# Side-chain requirements of a minibinder for a HigA family antidote protein

The starting design was a helical minibinder of 69 residues, modelled with its first and third helices against a bacterial addiction module antidote protein of the HigA family.

Target sequence: MRKRPTRRPTHPGELLREETLPATGLSPSELAERLGVSNRGINDLLHERRSVNPDLAHRLARVFNTTPEFWLRLQHAVDADSVTDSSVLNA

Starting design: SIPNPREYYKEAFKLARESAEELGLSPEERISAAIEAIDDFFAKYPGLSEETVTSLRNLLRARIAAMAQ

Structure prediction before any mutation:
């Protein structure tokens, strides 16, 4: 059994869904409007089906008064933790 | 090593909430106590990058402000 004592990294969508969005009281639709993305785009992010790219990171930074690098670091940690899985395609 | 920012966020918030829940504090004092706890927490971790600390502090301050309505 592989028990990793370090908790696996938190997807940016999980942070938004579980911590940041509830803390602000914004609905997913209000977040979508502030980010300038579709409701589907926000749902994909919040369900961790979408990665944070540099453009989205900058939009998040403006909305939440963070740096873009903060969101990109979260995404990079997720990608590194699942490196064998996230980008492997049957070619 | 890359720190796990969410774990720092959660711990700092827990300490801020505990400080804000002390008896006898006015609403304004609760906010001040929470903010002080956040600042004291990040002072313990000088190895975190400035960008990480800045972002986590800003997220936490916004959360505290929202709790005060």
């Amino acid at each position: 059994m592989r028990k990793r004592p370090t908790r696996r990294p938190t997807h940016p969508g999980e942070l938004l869904r579980e911590e940041t969005l509830p803390a602000t009281g914004l609905s997913p639709s209000e977040l979508a409007e502030r980010l300038g993305v579709s409701n589907r785009g926000i749902n994909d992010l919040l369900h961790e089906r979408r990665s944070v790219n540099p453009d989205l990171a900058h939009r998040l930074a403006r909305v939440f008064n963070t740096t873009p690098e903060f969101w990109l670091r979260l995404q990079h940690a997720v990608d590194a933790d699942s490196v064998t899985d996230s980008s492997v395609l049957n070619a | 090593s890359i720190p796990n920012p969410r774990e720092y966020y959660k711990e700092a918030f827990k300490l801020a909430r505990e400080s804000a829940e002390e008896l006898g504090l006015s609403p304004e004092e609760r906010i001040s106590a929470a903010i002080e706890a956040i600042d004291d927490f990040f002072a313990k971790y000088p190895g975190l990058s400035e960008e990480t600390v800045t972002s986590l502090r800003n997220l936490l301050r916004a959360r505290i402000a929202a709790m005060a309505q």

Binding was never measured; all structures and outcomes were computational predictions.

Binder helix 1 faced an acidic stretch of the target. Its R6 formed salt bridges with target E14 and E19 and lay against T10 and L15, while binder Y9 met target E19 and binder P5 met target L74.

Binder helix 3 covered a more hydrophobic patch, formed by target F64, T66 and F70, with S55, L56 and L59. Binder S55 also hydrogen-bonded to target T67, and binder N58 to the backbone of target N65. On either side, binder E51 touched target T67, and binder R63 paired with target E19 while resting on A23. Each candidate was made from the best design at that point, termed the parent sequence.

## 1. E51→D

The E51→D candidate was assessed against the starting design, and its predicted binding was far better. The glutamate in helix 3 had touched only target T67. Aspartate kept that contact, reached target E69, hydrogen-bonded to the backbone of F70 and formed a salt bridge with R73. Binder L59 also gained contact with target T20. Since the charge was unchanged, the shorter side chain probably placed the carboxylate better. The mutation was carried forward.

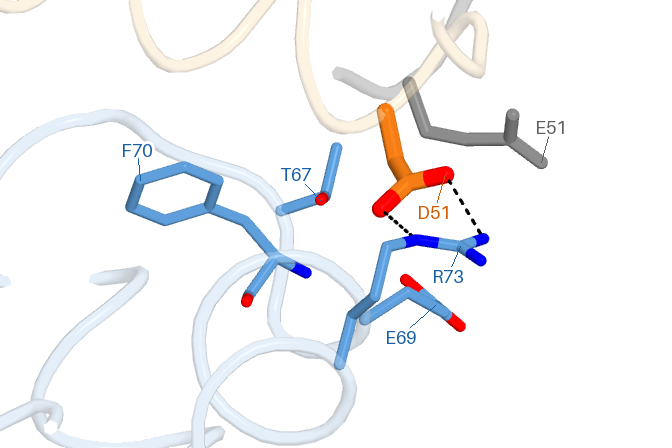
E51→D is shown with the old side chain in gray, the new one in orange, and target T67, E69, F70 and R73 in blue. These views use one predicted model apiece and draw its polar contacts as dashes; the description keeps to bonds found in a majority of the models.

## 2. R6→E

After R6→E, predicted binding to the target was greatly reduced. The arginine in helix 1 had bridged target E14 and E19 and lain along T10, L15 and E18. Glutamate hydrogen-bonded to target T10 but brought a negative charge close to E14 and E19. The contacts of binder K10 with target E19 and binder L59 with target T20 also disappeared. Attraction had presumably given way to repulsion, and R6 was retained.

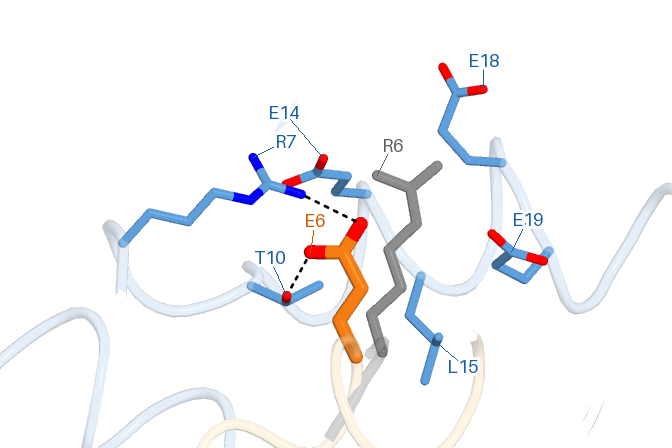
R6→E is shown among target R7, T10, E14, L15, E18 and E19.

## 3. K10→Y

K10→Y was predicted to strongly disfavor complex formation. The lysine in helix 1 had rested against target E19, whereas tyrosine found no stable partner. Binder R6 also stopped packing against target L15 and E19, and binder L59 left target T20. A flexible cation probably suited this acidic surface better than a neutral ring. The mutation was discarded.

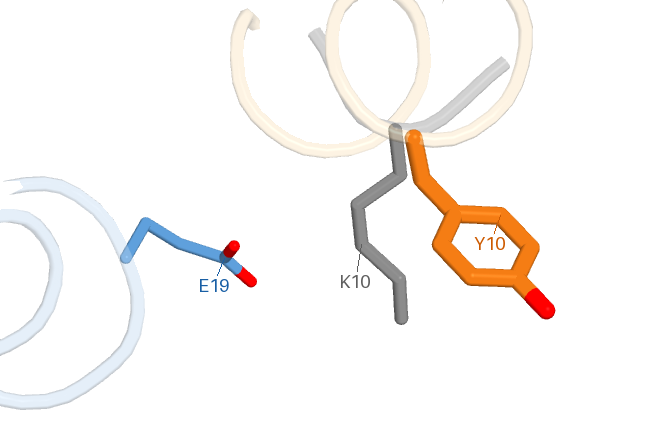
K10→Y is shown beside target E19.

## 4. N58→E

Modelled binding by the N58→E candidate fell far behind that of the parent sequence. The asparagine in helix 3 had touched target N65 and hydrogen-bonded to its backbone. The candidate could not be placed reliably on the target, so its contacts were unknown. One possible explanation was that the site needed a hydrogen-bond donor, which an amide provides and a carboxylate does not. N58 was kept.

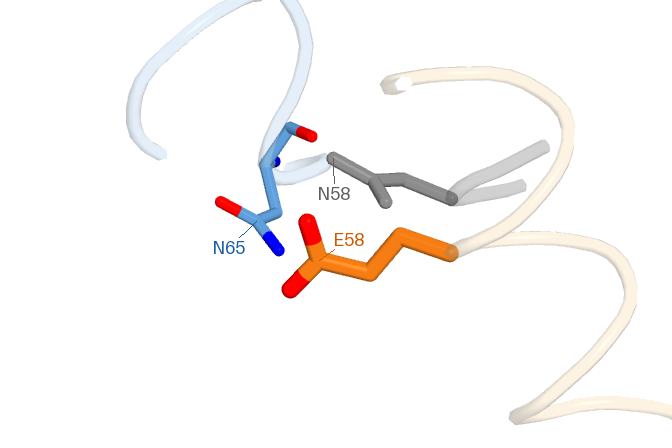
N58→E, laid onto the pose of the parent sequence, is shown with target N65.

## 5. S55→A

When the S55→A candidate was compared with the parent sequence, its computed binding was far worse. The serine in helix 3 had sat against target T66 and F70, hydrogen-bonding to both the backbone and side chain of T67. No dependable arrangement of the complex emerged with alanine. Removal of the hydroxyl probably cost the helix a polar anchor, and serine stayed.

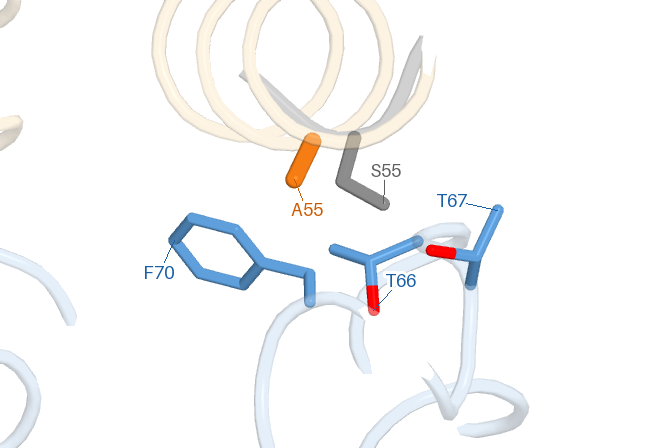
S55→A is shown with target T66, T67 and F70.

## 6. Y45→R

Binding after Y45→R was predicted to be about the same. Neither residue at this binder loop position made a lasting contact with the target, consistent with the neutral result. The salt bridge between binder R63 and target E19 was lost without evident cost. The mutation was not adopted.

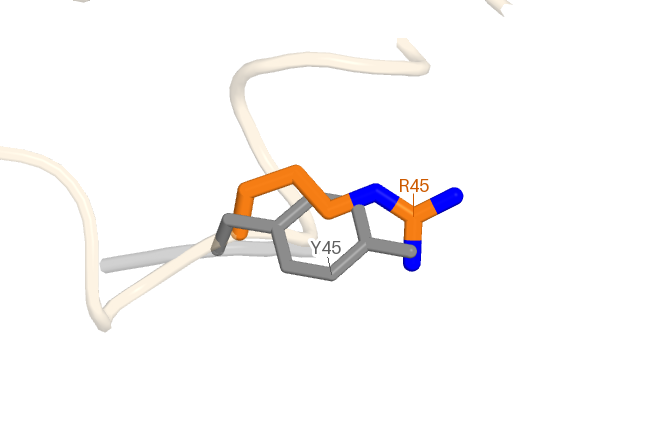
Y45→R is shown with no target residue near enough to be drawn.

## 7. R63→M

R63→M was expected, from the prediction, to hinder complex formation severely. The arginine in helix 3 had paired with target E19 and touched A23, while the methionine candidate had no well-defined position on the target. Loss of charge may have contributed, although the salt bridge had also vanished in Y45→R without penalty and so was unlikely to be the whole explanation. R63 was retained.

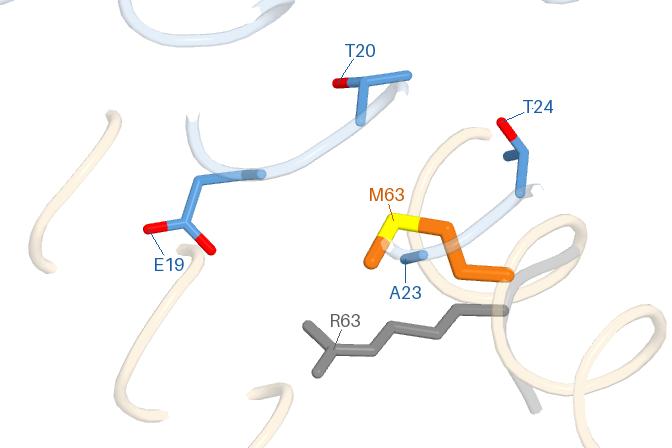
R63→M is shown with target E19, T20, A23 and T24.

## 8. N4→Q

Predicted binding by the N4→Q candidate surpassed that of the parent sequence. In the loop before helix 1, asparagine had hydrogen-bonded to target T10. Glutamine instead lay along target R7, R8 and P9, and the backbone of binder I2 gained a hydrogen bond to target R7. The extra methylene apparently let a similar polar group reach further along the target loop. Q4 joined D51 in the parent sequence.

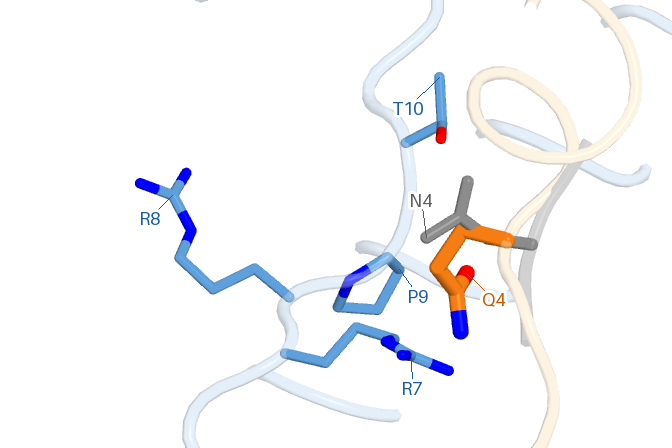
N4→Q is shown with target R7, R8, P9 and T10.

## 9. T52→I

The T52→I candidate was set against the new parent sequence, and its modelled binding was worse. The threonine in helix 3 had only grazed target F70 and R73. Isoleucine pressed against both, while binder R6 lost a salt bridge with target E18. The added hydrophobic bulk may have been ill suited to a site beside the pairing of binder D51 with target R73. T52 remained.

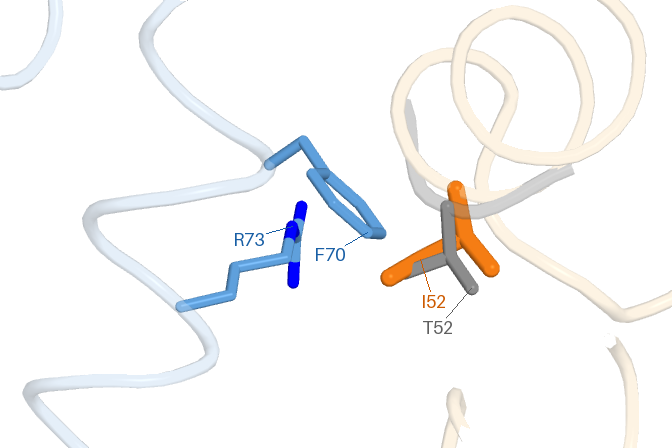
T52→I is shown with target F70 and R73.

## 10. L59→I

Following L59→I, computed binding dropped sharply. The leucine in helix 3 had contacted target F64, T66 and F70. Isoleucine touched target T20 and T66 but neither aromatic ring, and binder I2 and Q4 lost their contacts with target R7. As these side chains are isomers, shape was the likely cause, with branching nearer the backbone fitting the aromatic patch poorly. Leucine was kept.

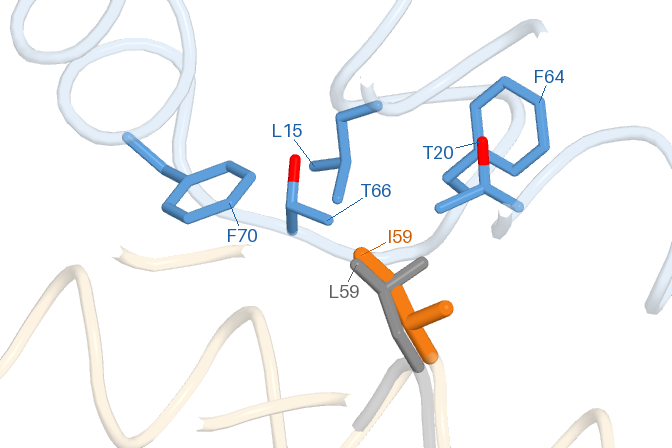
L59→I is shown among target L15, T20, F64, T66 and F70.

## 11. S1→Y

In the prediction, S1→Y weighed heavily against complex formation. The binder's N-terminal serine had hydrogen-bonded to target R7. Tyrosine merely leaned on that arginine, and the backbone hydrogen bond from binder I2 to it was lost. The large ring probably could not reproduce the close polar fit of serine. The parent sequence was unchanged.

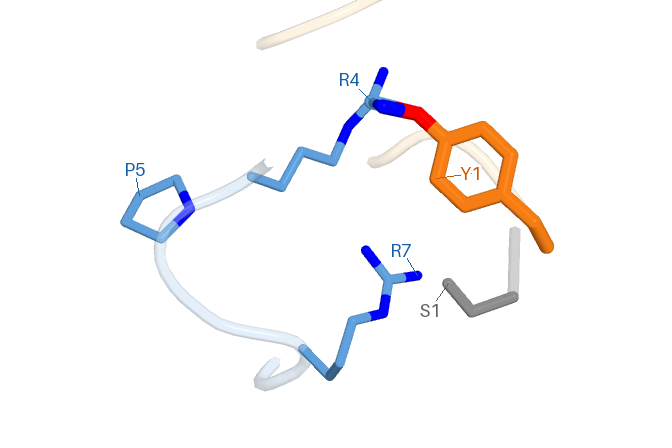
S1→Y is shown with target R4, P5 and R7.

## 12. L56→F

Computed binding by the L56→F candidate resembled that of the parent sequence. Both side chains reached from helix 3 to target F70. Binder P5 gained contact with target T10, while target L15 exchanged its contact with binder R6 for one with binder Y9. The site seemed to accommodate an aromatic ring without net benefit, and the mutation was not carried forward.

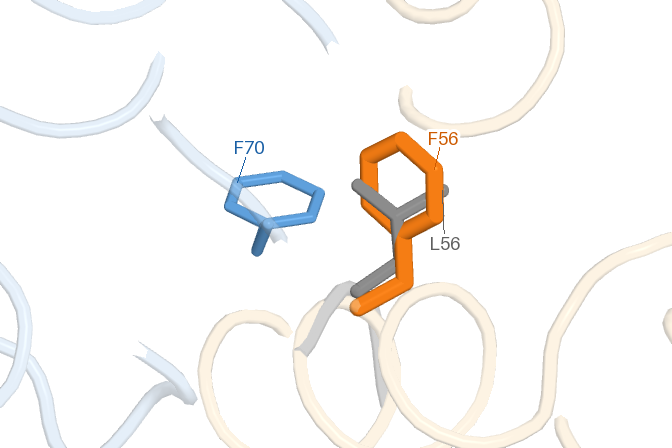
L56→F is shown beside target F70.

## 13. R63→W

Evaluated against the parent sequence, the R63→W candidate was predicted to bind far worse. Arginine and tryptophan both rested on target A23 in this comparison, and the only contact lost was between binder D51 and target E69. These contacts did not explain so large an effect. Taken with R63→M, the result suggested a preference for a cation over a hydrophobic group near target E19. Arginine stayed.

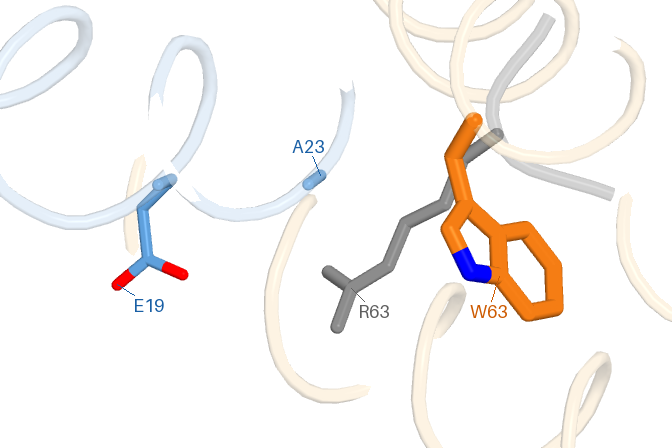
R63→W is shown with target E19 and A23.

## 14. S55→Q

Predicted binding after S55→Q was much weaker. Serine had fitted against target T66, T67 and F70, but the glutamine candidate yielded no trustworthy binding geometry. Although glutamine can form hydrogen bonds, it was probably too long for this site. Together with S55→A, this implied a need for both small size and a hydroxyl. The mutation was discarded.

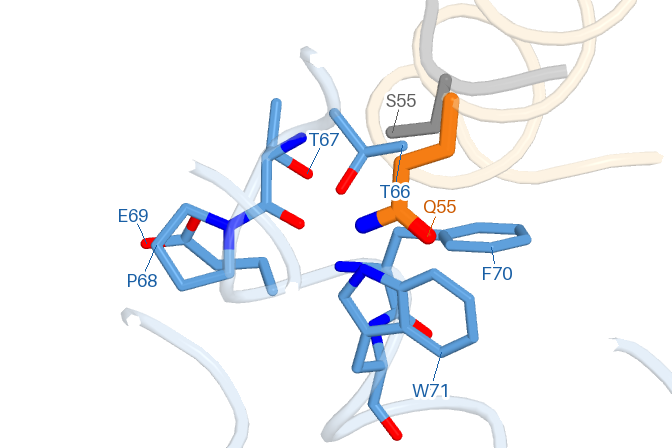
S55→Q, laid onto the pose of the parent sequence, is shown with target residues T66 through W71.

## 15. S1→T

S1→T was predicted to disfavor complex formation. Unlike the terminal serine, which had hydrogen-bonded to target R7, threonine held no persistent target contact. The backbone bond from binder I2 to target R7 was also lost. As with tyrosine, a hydroxyl alone seemed insufficient, perhaps because added bulk disturbed its placement. S1 was retained.

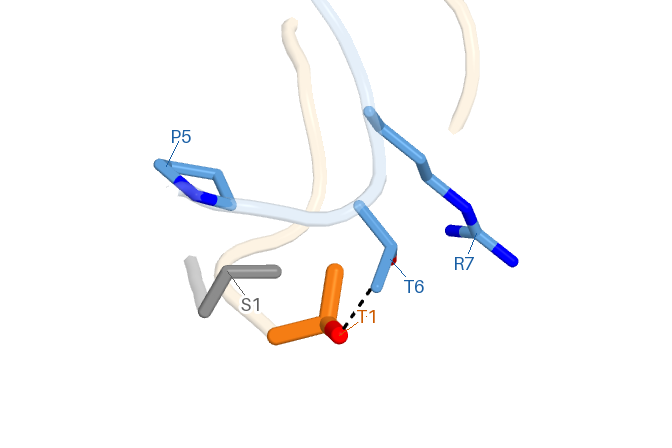
S1→T is shown with target P5, T6 and R7.

## 16. L56→M

Modelled binding by the L56→M candidate exceeded that of the parent sequence. Methionine, like leucine, lay against target F70, and the contact changes occurred away from helix 3. Target T10 gained a hydrogen bond with binder Q4 and a contact with binder P5, and binder K10 formed a salt bridge with target E19. Meanwhile, binder I2 and Q4 released target R7, and binder R6 stopped packing against target E14. Methionine, more flexible than leucine or phenylalanine, may have let the binder settle more favorably. The mutation was adopted.

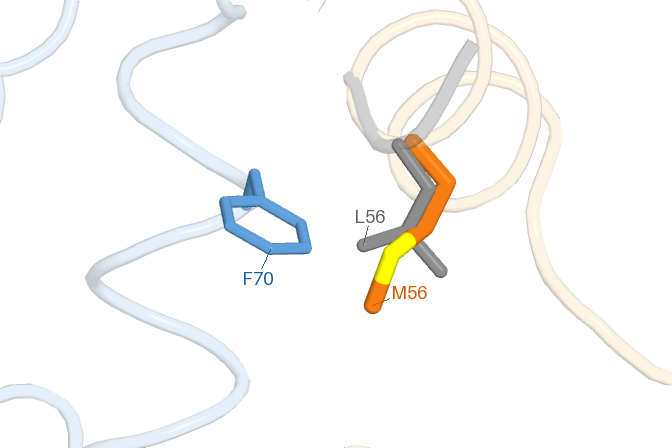
L56→M is shown beside target F70.

## The final design and the preferences of the target

The best design carried N4→Q/E51→D/L56→M. Its interface was confidently modelled, and its predicted binding was far better than that of the starting design.

Final design: SIPQPREYYKEAFKLARESAEELGLSPEERISAAIEAIDDFFAKYPGLSEDTVTSMRNLLRARIAAMAQ

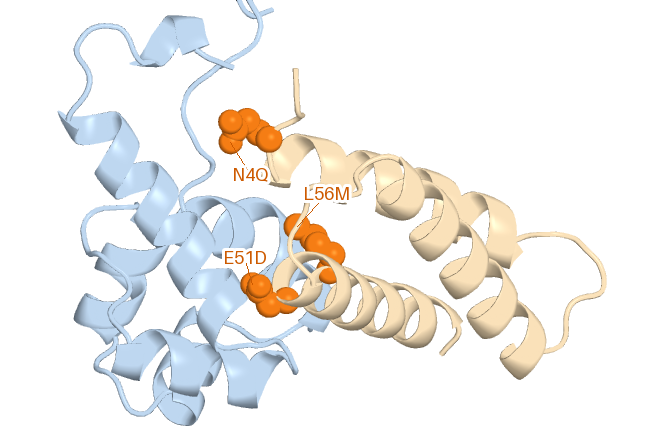
The final complex is shown with the target in pale blue, the binder in pale orange, and the side chains changed by N4→Q/E51→D/L56→M as orange spheres.

On binder helix 3, the predictions favored closely fitted polar groups around a hydrophobic center. Aspartate at 51 engaged target R73 and the F70 backbone, serine at 55 bonded to target T67, and asparagine at 58 bonded to the backbone of target N65. Leucine at 59 spanned target F64 and F70, while position 56 accepted several hydrophobic residues, with methionine preferred.

Toward the acidic surface around target E14 and E19, the predictions favored long cationic side chains at binder positions 6, 10 and 63. Along the target loop from R7 to T10, they favored glutamine at binder position 4 and serine at position 1, although that serine held no steady contact in the final complex. They disfavored acids at binder positions 6 and 58, tyrosine at 10, hydrophobic replacements at 63, isoleucine at 52 or 59, bulkier residues at 1, and either removal of the hydroxyl or a longer side chain at 55.